# Reading a Designed Interface, One Substitution at a Time

The target is a DUF4377 domain-containing protein from Flavobacteriaceae.

Target sequence: MALALIVILTFSNCSGDDSFEFSPDPTCGRNINFIVEVIPEGAGIVNRSEYVNSFGLNGLMPFQVIEYFAIPADGYQFIKWDLAPIADREENPISLIPCDINPVYTTVRIKAIFELREE

Starting binder sequence: NVPAKEIRHFRVNARILRRFIRRFFRQVGNDRLLRRFLRRLRRIEARADDPGAQERLIRLFEEFVRVVEAFQALAANQ

Structure prediction before any mutation:
Amino acid sequence: MALALIVILTFSNCSGDDSFEFSPDPTCGRNINFIVEVIPEGAGIVNRSEYVNSFGLNGLMPFQVIEYFAIPADGYQFIKWDLAPIADREENPISLIPCDINPVYTTVRIKAIFELREE
Amino acid sequence: NVPAKEIRHFRVNARILRRFIRRFFRQVGNDRLLRRFLRRLRRIEARADDPGAQERLIRLFEEFVRVVEAFQALAANQ
Repeated sequence: MALALIVILTFSNCSGDDSFEFSPDPTCGRNINFIVEVIPEGAGIVNRSEYVNSFGLNGLMPFQVIEYFAIPADGYQFIKWDLAPIADREENPISLIPCDINPVYTTVRIKAIFELREE
Repeated sequence: NVPAKEIRHFRVNARILRRFIRRFFRQVGNDRLLRRFLRRLRRIEARADDPGAQERLIRLFEEFVRVVEAFQALAANQ
């Protein structure tokens, strides 16, 4: 059962990957619809960037990483991300990894929550 | 003076490594090694903004891979 252990570690699908080499597909076959909203309307903008991770042994974990940057409009401050159906986060920017998102989810809503700045 | 981008990449890589460590050691049923690797990862994460954080994380990942290969070699001899 060594091949089963290898396939499990790659976290690729069950479709006959029989080595520890990671899938060359940095999205793990995922096509997630990310829908961005700014709350309240006009309180800021959201910028997206992405890269393929090359950490470790010559890129053994070459996963796509998507970064979202919340940029407040004048007078506003960033509070959090509401990321339904996944957990809320407060770091800014956030990093999302399509391969790490539960495969049952095909849509993730990215709500950047802002409030008026005190002082 | 570690740039904020490097700290973000470090935290992404630590999150990925944690998931691999958990899945592998749960699959092989080795709770002792699971706890040992997770403890070492937490120590590295506590110093995420220090110089050398990425190198410490890479060394832990390399050690994890070597342990995985050792388990695979044993299974292949069955």

The structures and the verdicts on binding here are all computed predictions, and no experiment stands behind them.

## 1. Q27K/I58N

With the starting design as the reference, what happens when helix 1 of the binder takes Q27K and helix 3 takes I58N?

Result: The pair is computed to be favorable, and both substitutions are carried forward. The contacts don't explain why. Binder Q27 has no lasting partner, and K27 only grazes target T10. Position 58 has a glancing contact with target F55 before and after. The pose also shifts, and binder F20 loses target F63.

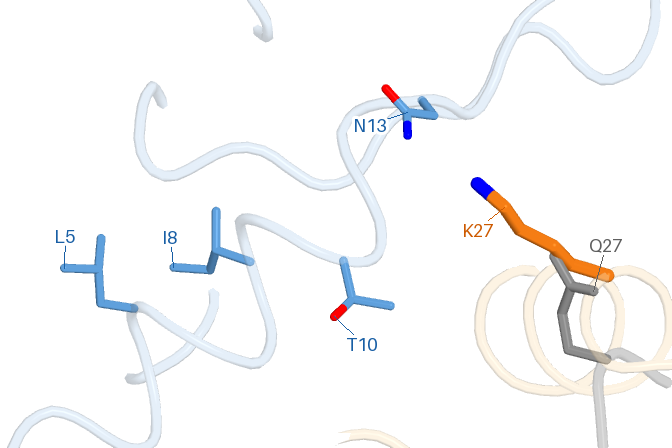
Close-up of Q27K, with the old side chain gray, the new one orange and target residues L5, I8, T10 and N13 blue. The close-ups each come from a single predicted structure, whose polar contacts are dashed; the text counts only contacts that most of the models share.

## 2. H9M/N13L/F20I

How does the reference respond to three substitutions along helix 1, H9M, N13L and F20I?

Result: This variant is computed to be unfavorable, so the reference stays as it was. Binder H9 leaves target Y51, and M9 lies against F63 and I97 instead. N13 gives up a hydrogen bond to target N53, while L13 meets G56, L57 and F63. I20 keeps only M61 of its former partners. The binder's R8 also loses its salt bridge with target E67. The greasy side chains may not repay the lost polar contacts, though the three changes can't be separated.

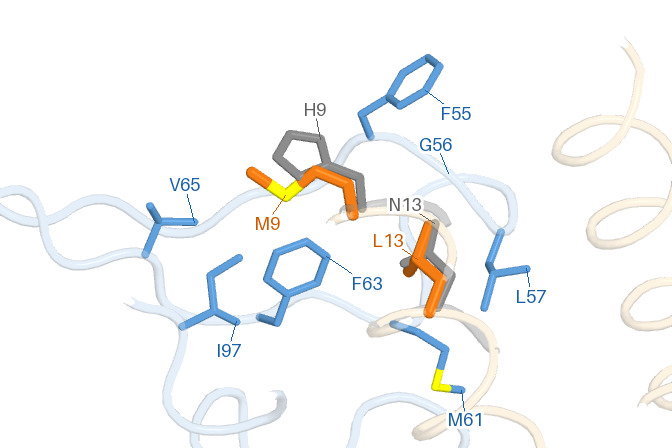
Close-up of H9M and N13L, the old binder laid onto the new pose, with target residues F55, G56, L57, M61, F63, V65 and I97.

## 3. I16Y/F61A/Q72N

What if helix 1 gains an aromatic ring through I16Y, while helix 3 takes F61A and Q72N?

Result: The variant is computed to be neither favorable nor unfavorable, and nothing is carried forward. Y16 keeps target F63 and I97, adds C99 and D100, and loses F20. A61 holds on to F55 but drops G56 and M61. N72 trades target I6 and T10 for S19 and a hydrogen bond to the backbone of F20. Elsewhere, binder R15 loses its salt bridge with target D100. Gains and losses may simply offset each other.

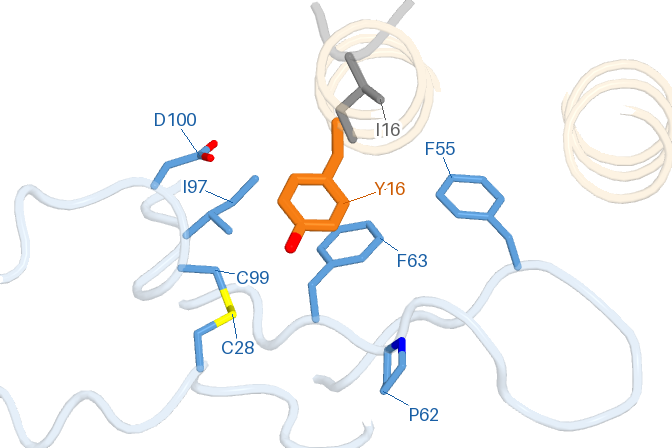
Close-up of I16Y, with target residues C28, F55, P62, F63, I97, C99 and D100.

## 4. N13S/K27R/L57R/N58Q

Can the reference take N13S and K27R in helix 1 together with L57R and N58Q in helix 3?

Result: The combination is computed to be strongly unfavorable, and the reference stands. The model finds no dependable placement for this variant, so its new contacts can't be read. In the reference, binder N13 hydrogen-bonds to target N53 and both N13 and L57 rest against F55. L57R brings charge to a spot beside that aromatic ring, which may hurt, but four changes arrive together.

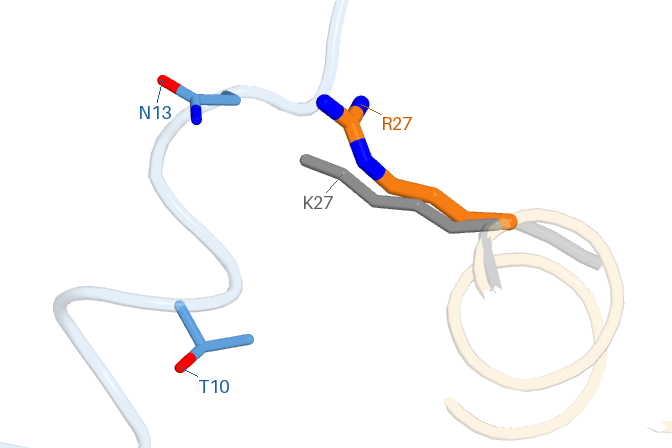
Close-up of K27R, the variant laid onto the earlier design's pose, with target residues T10 and N13.

## 5. F64Q/E69K

What do F64Q and E69K, both in helix 3, do to the reference?

Result: They are computed to make no real difference, and neither is kept. Position 64 lacks a lasting target partner with either residue. E69 grazes target L3, and K69 loses even that. The pose shifts enough for binder V12 to leave target I97. Little contact is at stake at either position, which probably accounts for the flat outcome.

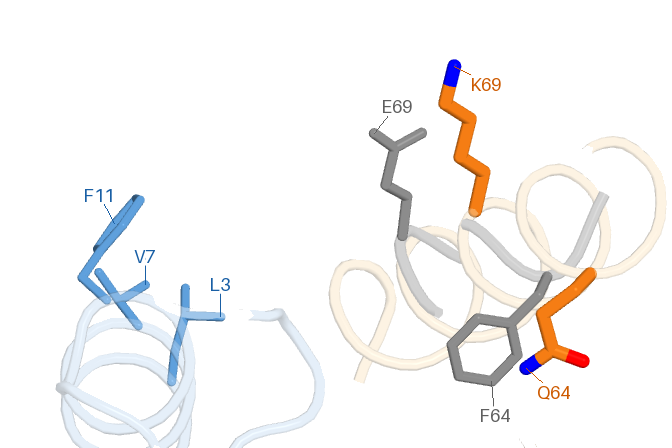
Close-up of F64Q and E69K, with target residues L3, V7 and F11.

## 6. H9R/N13D/Q72N

How does the reference fare with H9R and N13D in helix 1 and Q72N in helix 3?

Result: The trio is computed to be favorable, and all three substitutions join the reference. R9 still lies against target Y51 and adds a salt bridge with E67. D13 exchanges its hydrogen bond to N53 for one to S54 and stays against F55. N72 settles by target S19 and F20, with a hydrogen bond to the backbone of F20. The opposite charges of R9 and E67 likely help, but no variant isolates that share.

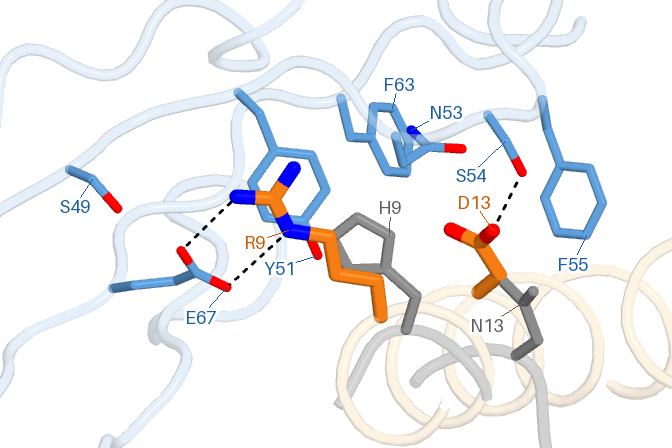
Close-up of H9R and N13D, with target residues S49, Y51, N53, S54, F55, F63 and E67.

## 7. D13E/V28Y

What follows when helix 1 of the new reference takes D13E and V28Y?

Result: This variant is computed to be strongly unfavorable, and the reference is kept. E13 loses the hydrogen bond to target S54 and the contact with F55, meeting N53 instead. Y28, where valine had no steady partner, reaches target F11, D18 and F20 and hydrogen-bonds to D18. Those gains don't rescue the variant. Binder R9 loses its salt bridge with target E67, and K27 loses D18 and F20. The broken charge pair may be part of the cost.

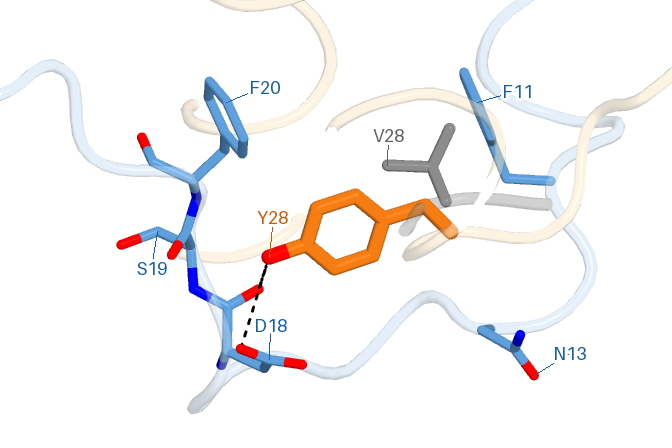
Close-up of V28Y, with target residues F11, N13, D18, S19 and F20.

## 8. R15A/V28Y

And if V28Y comes with R15A instead, also in helix 1?

Result: Again the variant is computed to be strongly unfavorable, so the reference doesn't change. R15 hydrogen-bonds to the backbone of target S95, whereas A15 only skims I97 and D100. Y28 again meets F11, D18 and F20, and binder K27 again loses its contacts with D18 and F20. Alanine has no polar group to replace arginine's hydrogen bond, a plausible part of the loss.

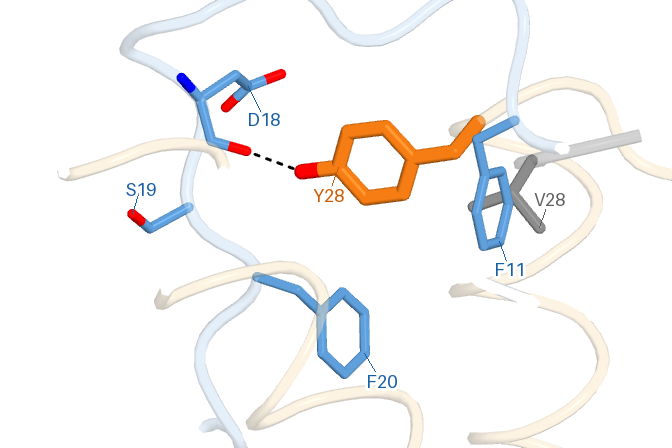
Close-up of V28Y, with target residues F11, D18, S19 and F20.

## 9. V28D/F61Y

What does the reference make of an acid at the end of helix 1, V28D, with F61Y in helix 3?

Result: The pair is computed to be unfavorable, and neither substitution is retained. Position 28 has no lasting target contact before or after. F61 rests against target F55, L60 and M61, while Y61 only brushes G56. The pose moves, costing binder V12 its contact with I97 and D13 its hydrogen bond to S54. Tyrosine's added polarity may suit this greasy patch poorly, though the shift clouds the picture.

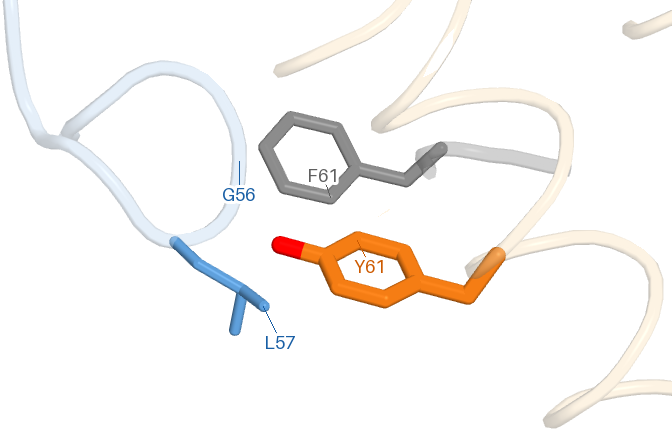
Close-up of F61Y, the old binder laid onto the new pose, with target residues G56 and L57.

## 10. V12H/F61W

How does the reference cope with V12H in helix 1 and the bulkier ring of F61W in helix 3?

Result: The variant is computed to be strongly unfavorable, and the reference remains. No trustworthy pose emerges, so only the old contacts can be described. Binder V12 lies against target V65 and I97, and F61 against F55, L60 and M61. Histidine is more polar than valine, which may weaken the first set, but tryptophan's share is unknown.

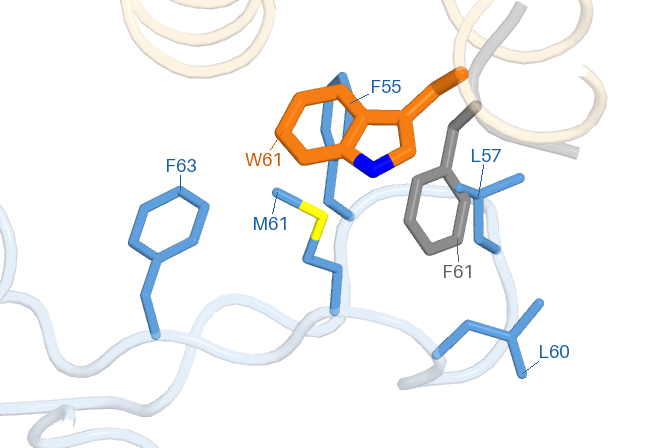
Close-up of F61W, with target residues F55, L57, L60, M61 and F63.

## 11. V12N/R15Q/N58F/A75F

What if helix 1 takes V12N and R15Q while helix 3 takes N58F and A75F?

Result: The four together are computed to be strongly unfavorable, and none is adopted. N12 swaps target V65 and I97 for hydrogen bonds to Y51 and S95. Q15 bonds to D100 rather than to the backbone of S95. F58 gains a firmer contact with F55, but F75 finds no lasting partner. Binder R9 also loses its salt bridge with E67. Trading valine's greasy contacts for polar ones may be costly here.

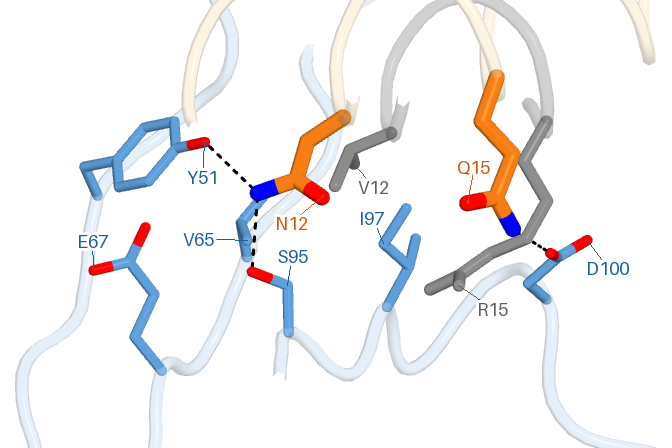
Close-up of V12N and R15Q, with target residues Y51, V65, E67, S95, I97 and D100.

## 12. R8N/R36L/Q54L/F61V

Does the reference tolerate R8N in helix 1, R36L in helix 2, and Q54L and F61V in helix 3?

Result: The set is computed to be strongly unfavorable, leaving the reference in place. R8 forms a salt bridge with target E67 and rests on P93, but N8 only skims P93 and S95. V61 keeps F55 and M61 and loses L60. Position 36 has no steady contact either way, and L54 loses a faint touch on S54. Neutral asparagine can't pair with the charge of E67, a likely contributor.

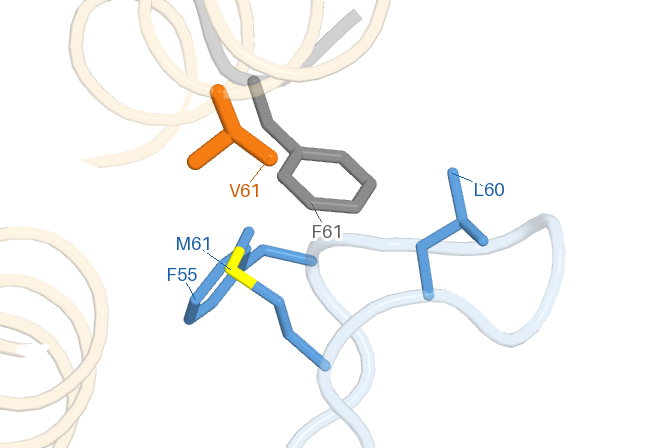
Close-up of F61V, with target residues F55, L60 and M61.

## 13. D13P/A70Q/F71M

What becomes of the reference with D13P in helix 1 and A70Q and F71M in helix 3?

Result: The variant is computed to be strongly unfavorable, and the reference holds. The model can't place it reliably. Before the change, binder D13 hydrogen-bonds to target S54 and lies against F55, A70 grazes A4, and F71 meets F11 and C14. Proline tends to disrupt a helix and lacks aspartate's charge, so D13P is a reasonable suspect, though not an isolated one.

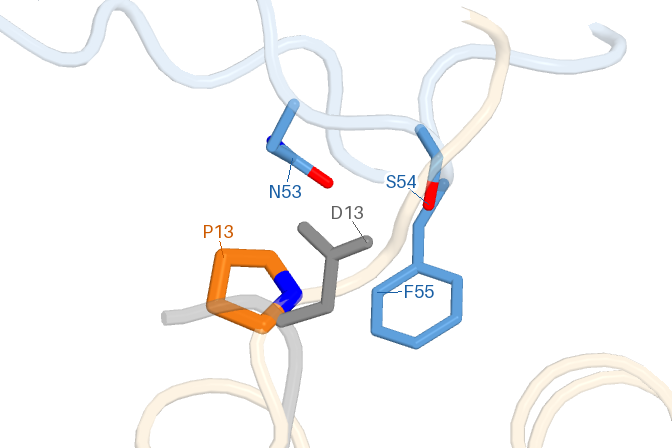
Close-up of D13P, the variant laid onto the earlier design's pose, with target residues N53, S54 and F55.

## 14. R8K/F20L/L57V/N72Q

Can R8K and F20L in helix 1 combine with L57V and N72Q in helix 3?

Result: Together they are computed to be strongly unfavorable, and the reference is untouched. The predicted pose is again unreliable. The reference has binder R8 paired with target E67, F20 among F20, F22, M61 and F63, L57 against F55, and N72 bonded to the backbone of F20. All four substitutions are chemically mild, and the old contacts don't show which one does the damage.

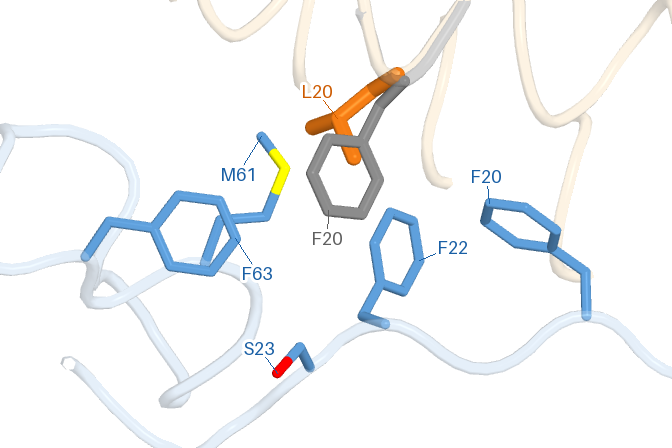
Close-up of F20L, the variant laid onto the earlier design's pose, with target residues F20, F22, S23, M61 and F63.

## 15. I16Y/F20Q/F64L/F71Y

How does the reference respond to I16Y and F20Q in helix 1 with F64L and F71Y in helix 3?

Result: This variant is computed to be favorable, and all four substitutions are carried forward. Y16 keeps target M61, F63 and I97, adds C99 and D100, and loses N53. Q20 retains only M61. L64 still meets F22, and Y71 keeps C14, loses F11 and gains a hydrogen bond to the backbone of D18. The larger, aromatic Y16 may help by touching more of the target, but the credit belongs to the group.

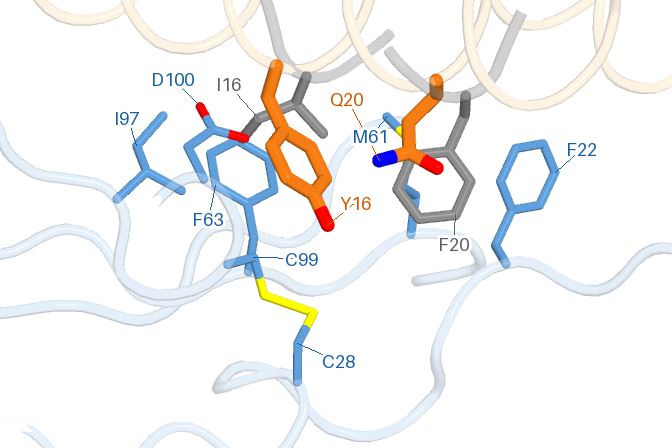
Close-up of I16Y and F20Q, with target residues F22, C28, M61, F63, I97, C99 and D100.

## 16. N1P/F61A/A75V

What happens when the reference takes N1P in its leading loop and F61A and A75V in helix 3?

Result: The trio is computed to be favorable, and all three substitutions enter the reference. Position 1 has no lasting contact with either residue. A61 keeps target F55 but gives up F22, G56, L60 and M61. V75 spreads its light touches from C14, S15 and G16 to D17, D18 and S19. Binder N30 gains a hydrogen bond to T10, and binder R19 no longer sits near the like-charged R30 of the target. That eased repulsion may help, but the contacts leave the cause open.

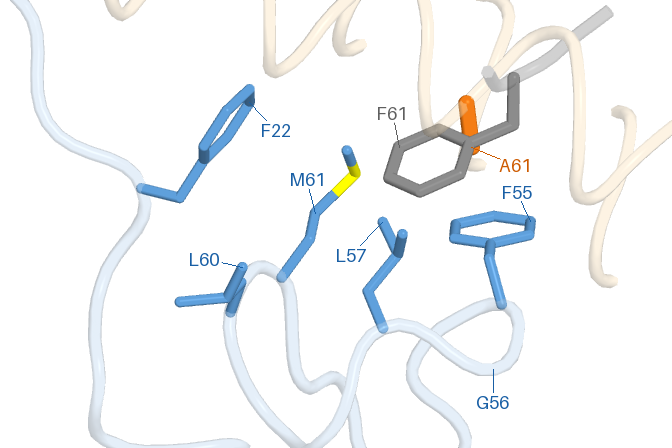
Close-up of F61A, with target residues F22, F55, G56, L57, L60 and M61.

## The design that emerges

The last reference is the overall best, and it is predicted to be far better than the starting design.

Final binder sequence: PVPAKEIRRFRVDARYLRRQIRRFFRKVGNDRLLRRFLRRLRRIEARADDPGAQERLNRLAEELVRVVEAYNALVANQ

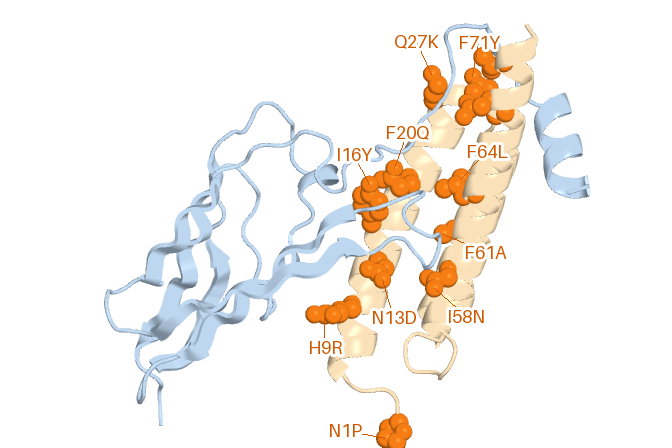
The whole final complex, target pale blue and binder pale orange, with side chains that differ from the start as orange spheres.

## What this target wants from a binder

The predictions favor a helix 1 that matches charge with charge and grease with grease. Binder R8 and R9 both pair with target E67, and R19 pairs with D100. Between them, V12 suits V65 and I97, and both polar replacements tried there fail in company. Y16 spans F63, I97, C99 and D100. It is neutral in one combination and part of a favorable one in another. R15 bonds to the backbone of S95, and the variants that replace it do badly.

Position 13 favors a short, acidic side chain near N53, S54 and F55. Leucine, serine, glutamate and proline all appear in losing variants, though never alone. Position 20 doesn't need to be greasy, since glutamine sits in a favorable set while isoleucine and leucine don't.

In helix 3, L57 is best left beside F55. Position 61 accepts alanine, while tyrosine, tryptophan and valine all fall in unfavorable sets. Y71 and N72 bond to the backbones of D18 and F20.

The predictions advise against tyrosine at position 28, despite its many new contacts, and against charge at position 57. More contact is not always better here, and because every variant combines several substitutions, each of these lessons is a lean rather than a proof.